Fitting a minibinder to a helix-turn-helix protein

How can a small helical binder grip a surface where aromatic rings, hydroxyl groups and charges of both signs lie close together? That is the problem posed by this target, a helix-turn-helix DNA-binding domain protein. Each polar group the binder covers gives up water and needs a partner in return.

Target sequence: MKVLITRGVHRVLTAIHDAPAPPTGLEICRTTGKGSGTVYPILDRLGRAGWIGTRPHPTRDGAWVYHLTYLGQLRAGLEPAARRE

Starting binder, 72 residues: MSEEEIEEALDRIFPKFFKARSSGKLTVPEVEEFLKLVKELEEELKKLGKADEYQRVIEFLRSELREFLKKQ

Predicted structure:
């Protein structure tokens, strides 16, 4: 599946990439200034394309966080964290 | 239920659905459970007077869950 990088998609990707720790969906909404009705469908499209993954929240049981995969970073034109130094 | 608690429930539902669907382990009972949770969230949003504000995400979830059932 191809993902068109609209302004909203780019803002979500940037919010995930630039976050100091992988964010929740709520945190992405706050960072982007976009409502859940916009953010969650974007997260679904990115997940179907393999650009993001999920992990359990490190301290909150039942919560999950999002991260960019290597493919997501490449497709979005973002540098992998290991190469930013 | 507060709006913050509803949004926290969305943060639990979406990633579980993503993970289960991508792993191929999503079952009909699990999808029915997700649909029940979405209905409960919609009812709580109506009590807060915010159903219109969240309509797009609720409709999106319901549609994705129903599409899964059609493939079974």

All structures and outcomes here are computed rather than measured, with each change judged from the modelled interface. Every design is made from and compared with the parent, the best binder so far, and its substitutions are kept only if it improves on that parent.

The starting binder has no reliable placement on the target, so K16 and K19 in its first helix have no defined partners. Could K16S with K19H boost predicted binding?

Prediction: Yes, greatly, and this design becomes the parent. The binder now docks, with S16 hydrogen bonding to the target's W64, and H19 resting on W64 and hydrogen bonding to the target's T54. Compact polar side chains may suit these strands better than long, charged lysines, though neither substitution can be credited separately.

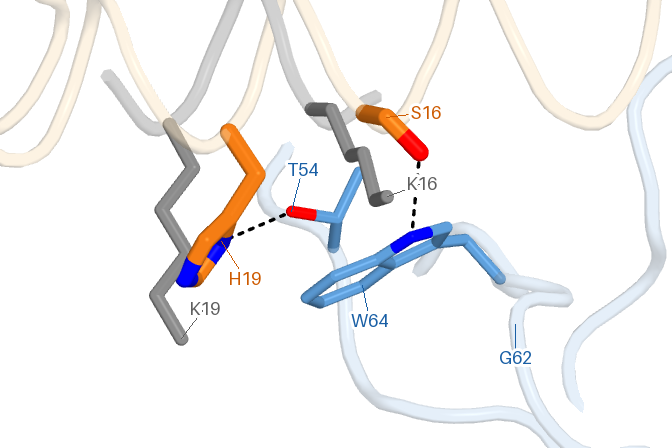
K16S and K19H near the target's T54, G62 and W64, with old side chains gray, new ones orange and target residues blue. Here and below, any dashes link polar atoms that lie close in one sampled model; a bond that most other predictions lack is treated as absent in the text.

Binder E7, in helix 1, lies against the target's L26. Would E7A give a stronger or weaker binder?

Prediction: Much weaker. Alanine still touches L26, and binder E8 gains a salt bridge to the target's R60, but binder D11, F18 and F60 each lose a packing contact. The longer glutamate may help hold the binder in register.

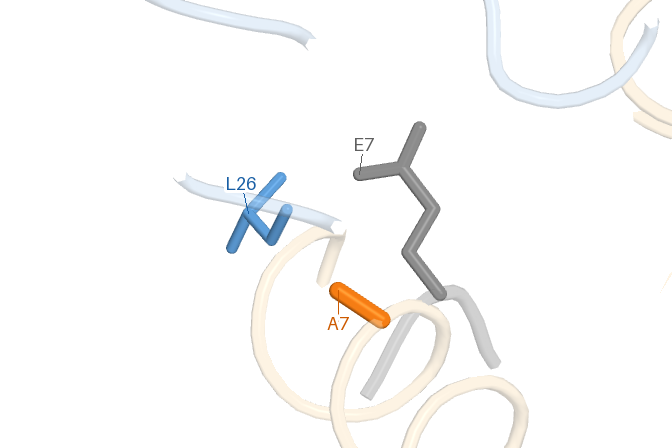
E7A beside the target's L26.

Binder R12 hydrogen bonds to the target's loop backbone at D61 and G62, while H19 engages T54 and W64. True or false: a design with R12K and H19V binds about as well as the parent?

Prediction: False; it binds worse. K12 lies against the target's G62 and A63, and V19 against W64, but the hydrogen bonds of both positions disappear. Either loss could be responsible.

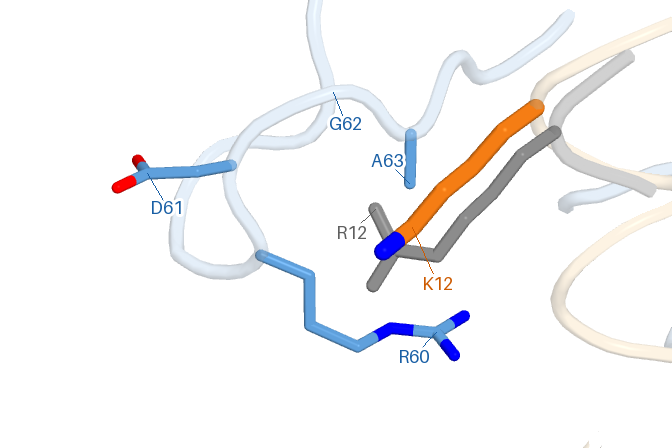
R12K beside the target's R60, D61, G62 and A63.

In helix 3, binder V57 sits against the target's S36 and Y40. Could V57I raise the expected affinity?

Prediction: No, it likely lowers it. Isoleucine touches the same two residues, so the contacts offer no explanation. Its extra carbon may be unwelcome in a tight, partly polar spot.

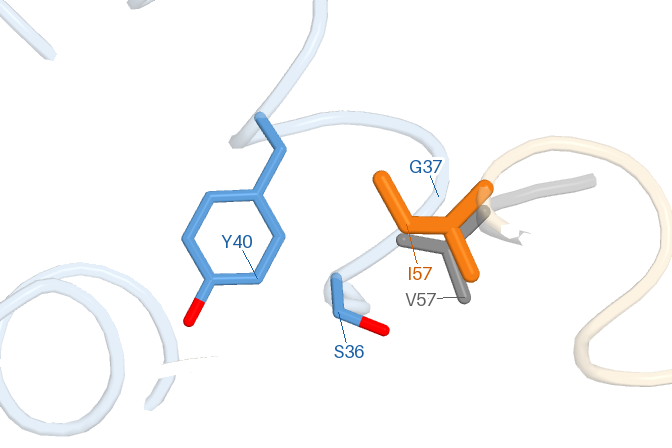
V57I near the target's S36, G37 and Y40.

Binder D11 hydrogen bonds to the target's Y40 and the backbone of G25 and L26, while binder F14 covers Y40, L43 and D44. Would D11H with F14Y strengthen or weaken binding?

Prediction: Weaken it. H11 still bonds to Y40 but not to the G25 and L26 backbone. Y14 gains hydrogen bonds to D44 and leaves L43. The new bonds apparently fail to repay the losses, though the blame cannot be divided.

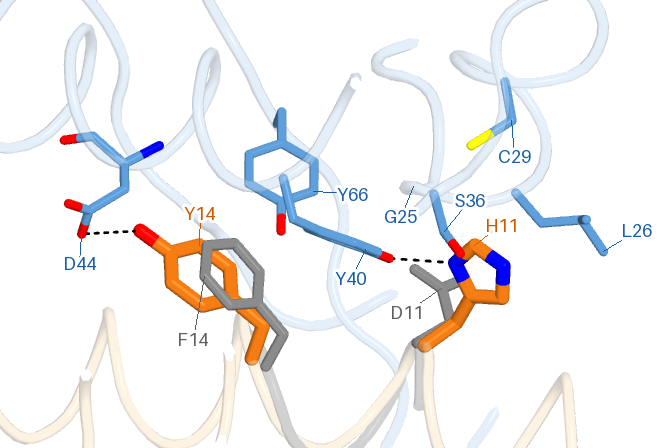
D11H and F14Y near the target's G25, L26, Y40 and D44.

Binder R21 forms a salt bridge with the target's D44, and binder E64 in helix 3 forms one with the target's R48. Each also lies near a like charge. True or false: R21M with E64K leaves binding about level?

Prediction: False; it binds far worse, with no dependable docking left. Removing both salt bridges is a plausible cause, and K64 would also bring a positive charge toward R48.

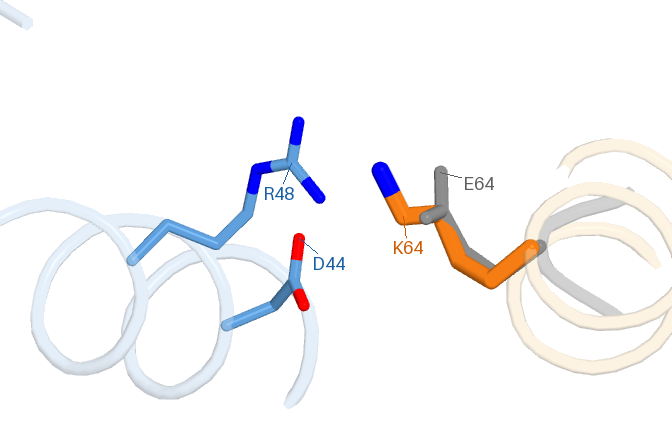
E64K near the target's D44 and R48.

Binder R21 pairs with the target's D44 while sitting close to the positive R48. Could R21Q alone boost predicted binding?

Prediction: No, it likely reduces it sharply. The binder again has no settled position. Neutral glutamine cannot form the salt bridge, which appears to be worth more than any relief from repulsion.

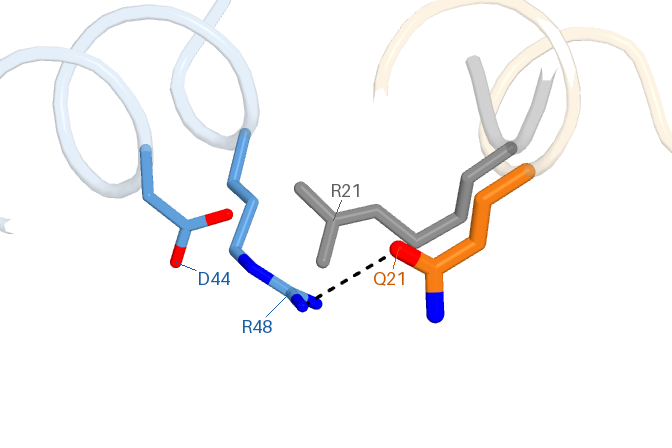
R21Q near the target's D44 and R48.

Binder L10, in helix 1, only grazes the target's Y40. Would L10M make the binder stronger or weaker?

Prediction: Weaker. Methionine finds no lasting target contact. Binder R12 gains a contact, while D11 and F18 each lose one, hinting that this marginal position influences how the helix sits.

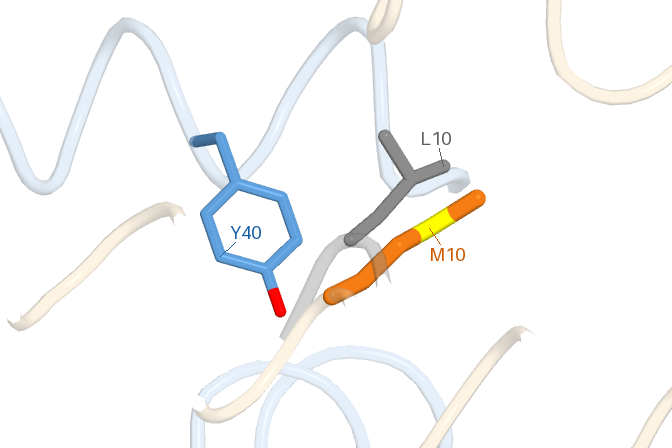
L10M near the target's Y40.

Binder H19 hydrogen bonds to the target's T54 and leans on W64. True or false: the H19E design and the parent bind about equally?

Prediction: False; it binds much worse. Glutamate keeps both contacts, so they do not explain the drop, although binder F18 and F60 lose packing elsewhere. A negative charge may be costly to shelter against tryptophan.

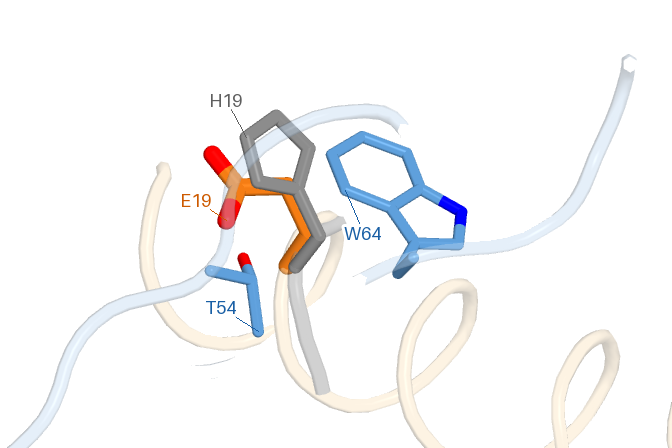
H19E beside the target's T54 and W64.

Binder L10 brushes the target's Y40, and D11 bonds to Y40 and the backbone of G25 and L26. Could L10H with D11A improve the expected affinity?

Prediction: No, it falls steeply, and the model cannot place the binder reliably. Alanine lacks the carboxylate for those hydrogen bonds, a likely cause, though histidine may contribute.

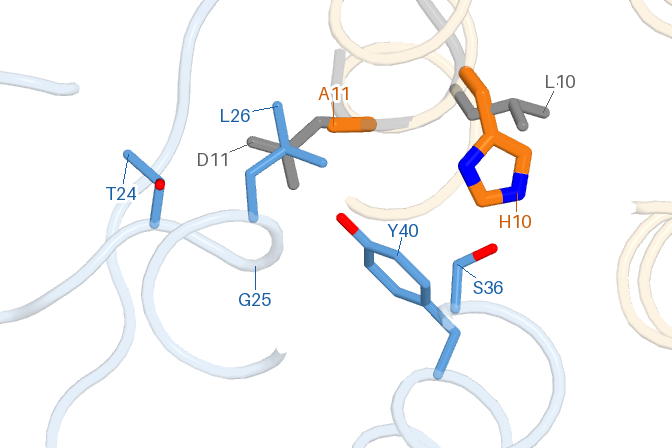
L10H and D11A near the target's G25, L26 and Y40.

In helix 1, binder F18 lies across the target's G47, I52 and T54, and R21 pairs with D44. Would you call a design with F18L and R21Y stronger or weaker?

Prediction: Weaker. L18 only skims the target's L43, D44 and Y66, and Y21 just reaches R48. The salt bridge is gone, but this design alone cannot separate the two substitutions.

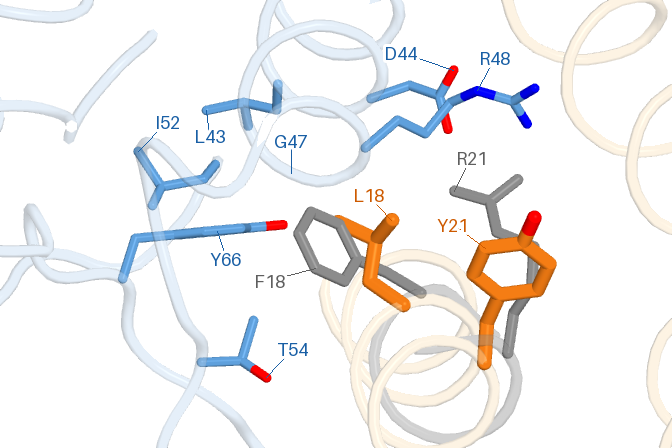
F18L and R21Y near the target's D44, G47, R48, I52 and T54.

Now F18L comes alone, replacing the ring that touches the target's G47, I52 and T54. True or false: binding stays about the same?

Prediction: False; it binds far better and becomes the parent. L18 settles against the target's D44. Binder R12 now reaches the target's A63, P15 reaches Y66, and H19 bonds to the backbone of T54. The smaller side chain probably lets helix 1 seat more closely. This also points to R21Y as the liability in the previous design.

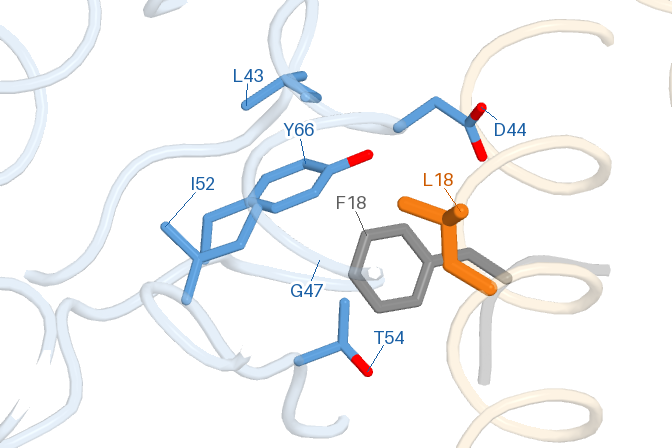
F18L among the target's L43, D44, G47, I52, T54 and Y66.

In this parent, binder R21 bridges to the target's D44 and also lies along R48. Could R21K boost predicted binding?

Prediction: No, it likely cuts it severely, and no reliable complex emerges. Lysine keeps the charge, so arginine's reach and flat, multiply hydrogen-bonding tip appear to matter too.

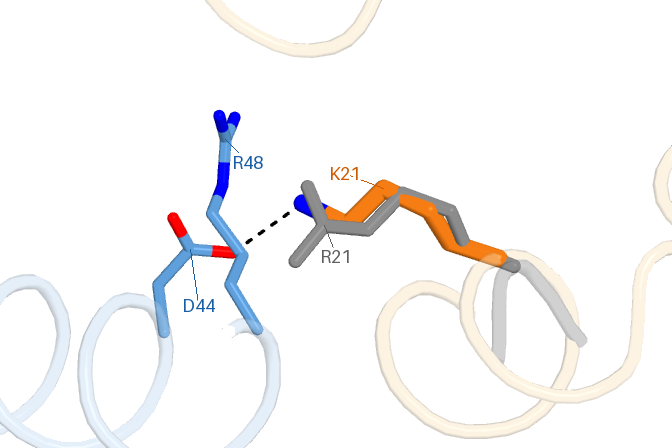
R21K near the target's D44 and R48.

Binder L18 rests on the target's D44. Would L18W yield a stronger or weaker binder?

Prediction: Much weaker. Tryptophan touches the target's D44, G47 and T54, but binder D11 and H19 each lose a hydrogen bond and P15 leaves Y66. Like phenylalanine, the large ring may prop the helix away from its other partners.

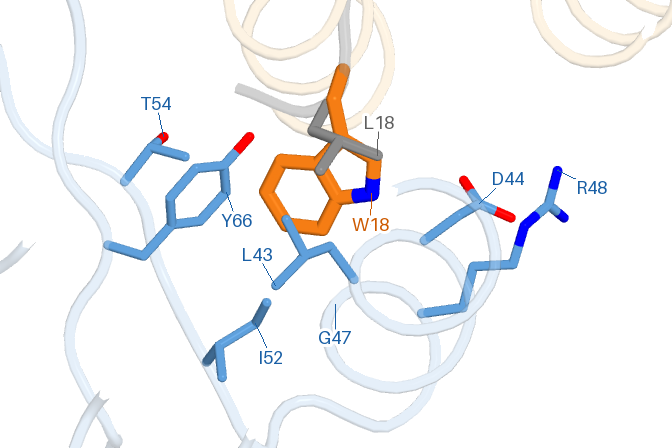
L18W near the target's D44, G47 and T54.

Binder V57 now touches the target's S36, G37 and Y40. True or false: the V57T design binds about as well as the parent?

Prediction: False; it binds better and is carried forward. T57 stays against S36 and Y40 and adds hydrogen bonds to S36 and the G37 backbone, although binder P15 slips off Y66. Threonine has valine's shape plus a hydroxyl, which probably satisfies polar groups that valine and isoleucine merely cover.

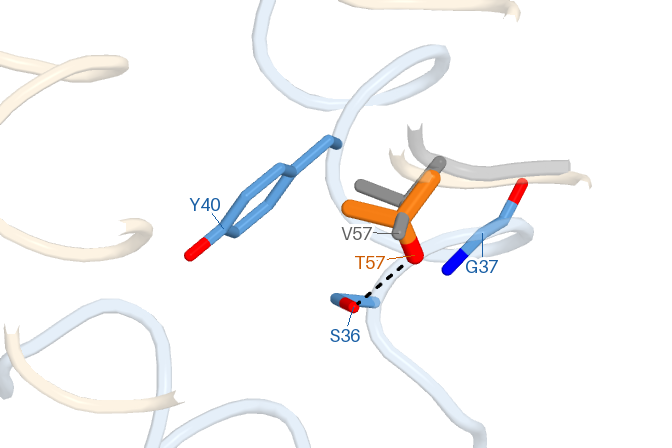
V57T beside the target's S36, G37 and Y40.

Binder P15 and H19 both lean on the target's W64, and H19 bonds to T54. Could P15V with H19Y raise the expected affinity?

Prediction: No, it drops a long way. V15 touches the target's T54, W64 and Y66, but Y19 keeps only the W64 contact, and binder D11 and R12 lose their bonds to the target backbone. Either substitution might have shifted the helix.

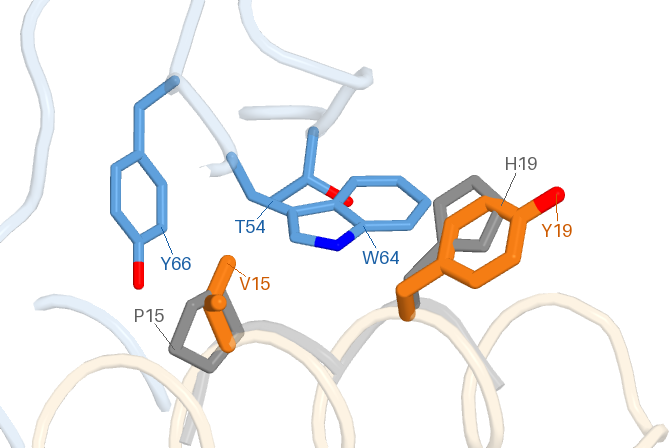
P15V and H19Y near the target's T54, W64 and Y66.

Binder R12 bonds to the backbone of the target's D61 and lies over G62 and A63. Would R12Y strengthen or weaken binding?

Prediction: Neither; it is comparable, so the parent stays. Tyrosine keeps only the G62 contact, while binder H19 gains packing against T54. The bond to this loop seems dispensable, which casts suspicion on H19V in the earlier pairing with R12K.

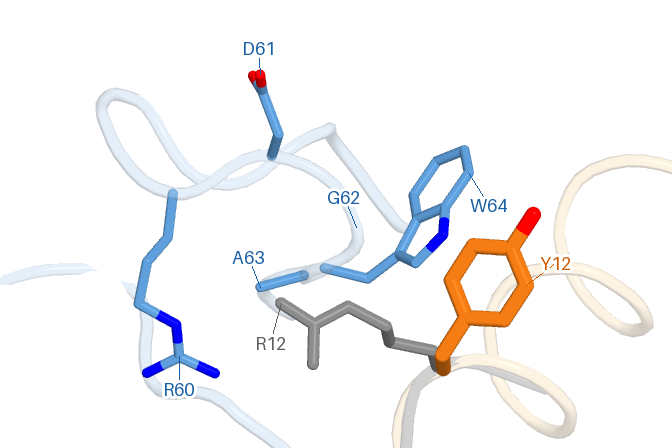
R12Y beside the target's D61, G62, A63 and W64.

In helix 3, binder R56 hydrogen bonds to the target's T38 and the G37 backbone. True or false: R56Y leaves binding about level?

Prediction: True, and the parent is retained. Tyrosine makes only glancing contact with G37, and both bonds vanish. They may be worth little because water can readily replace them.

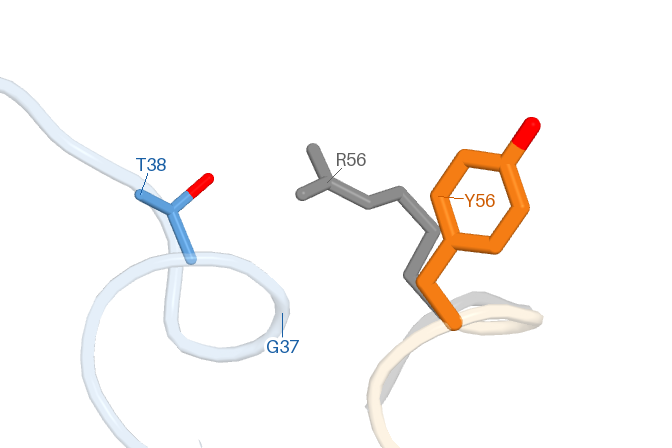
R56Y near the target's G37 and T38.

Binder D11 hydrogen bonds to the target's Y40 and the backbone of G25 and L26. Could D11V boost predicted binding?

Prediction: No, it likely reduces it greatly. V11 touches L26 and Y40 and bonds to Y40 through its own backbone, but the side-chain hydrogen bonds are gone, and binder T57 loses packing on S36 and Y40. Aspartate probably caps exposed backbone NH groups at the start of a target helix, which valine cannot do.

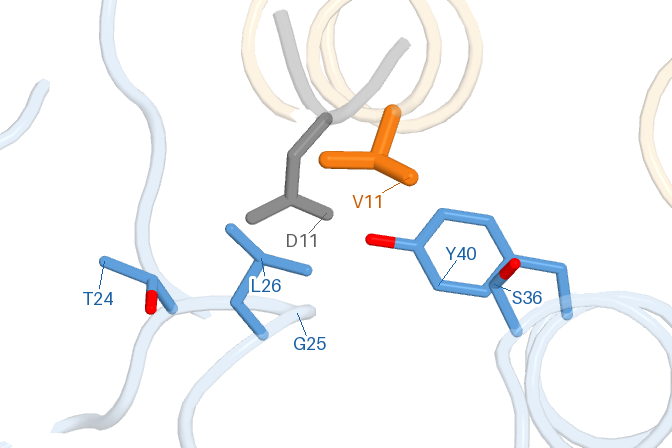
D11V near the target's G25, L26, S36 and Y40.

The best design overall carries K16S, F18L, K19H and V57T. It docks confidently and is predicted to bind far better than the starting binder.

Final sequence: MSEEEIEEALDRIFPSFLHARSSGKLTVPEVEEFLKLVKELEEELKKLGKADEYQRTIEFLRSELREFLKKQ

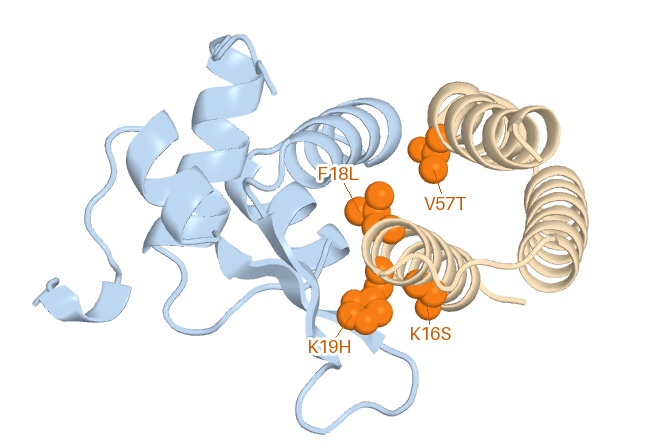
The whole final complex, with the target pale blue, the binder pale orange and side chains that differ from the start as orange spheres.

What does this target want? The predictions favor an interface carried mainly by binder helix 1, with aspartate at 11 facing the target's G25 and L26 backbone, arginine at 21 pairing with D44, and glutamate at 7 against L26. They favor leucine over an aromatic ring at 18, and leucine over methionine at 10. Serine at 16 and histidine at 19 together suit the target's W64 and T54. In helix 3, they favor threonine at 57, small and able to hydrogen bond with the target's S36 and G37.

Binder F14 and F60 cover the target's Y40, P15 rests on W64, and E64 pairs with R48, though none is changed alone. Binder positions 12 and 56 each tolerate tyrosine. The predictions argue against replacing D11 or R21, even with lysine at 21, against a negative charge at 19, and against added bulk at 18 or 57, even where it touches more of the target.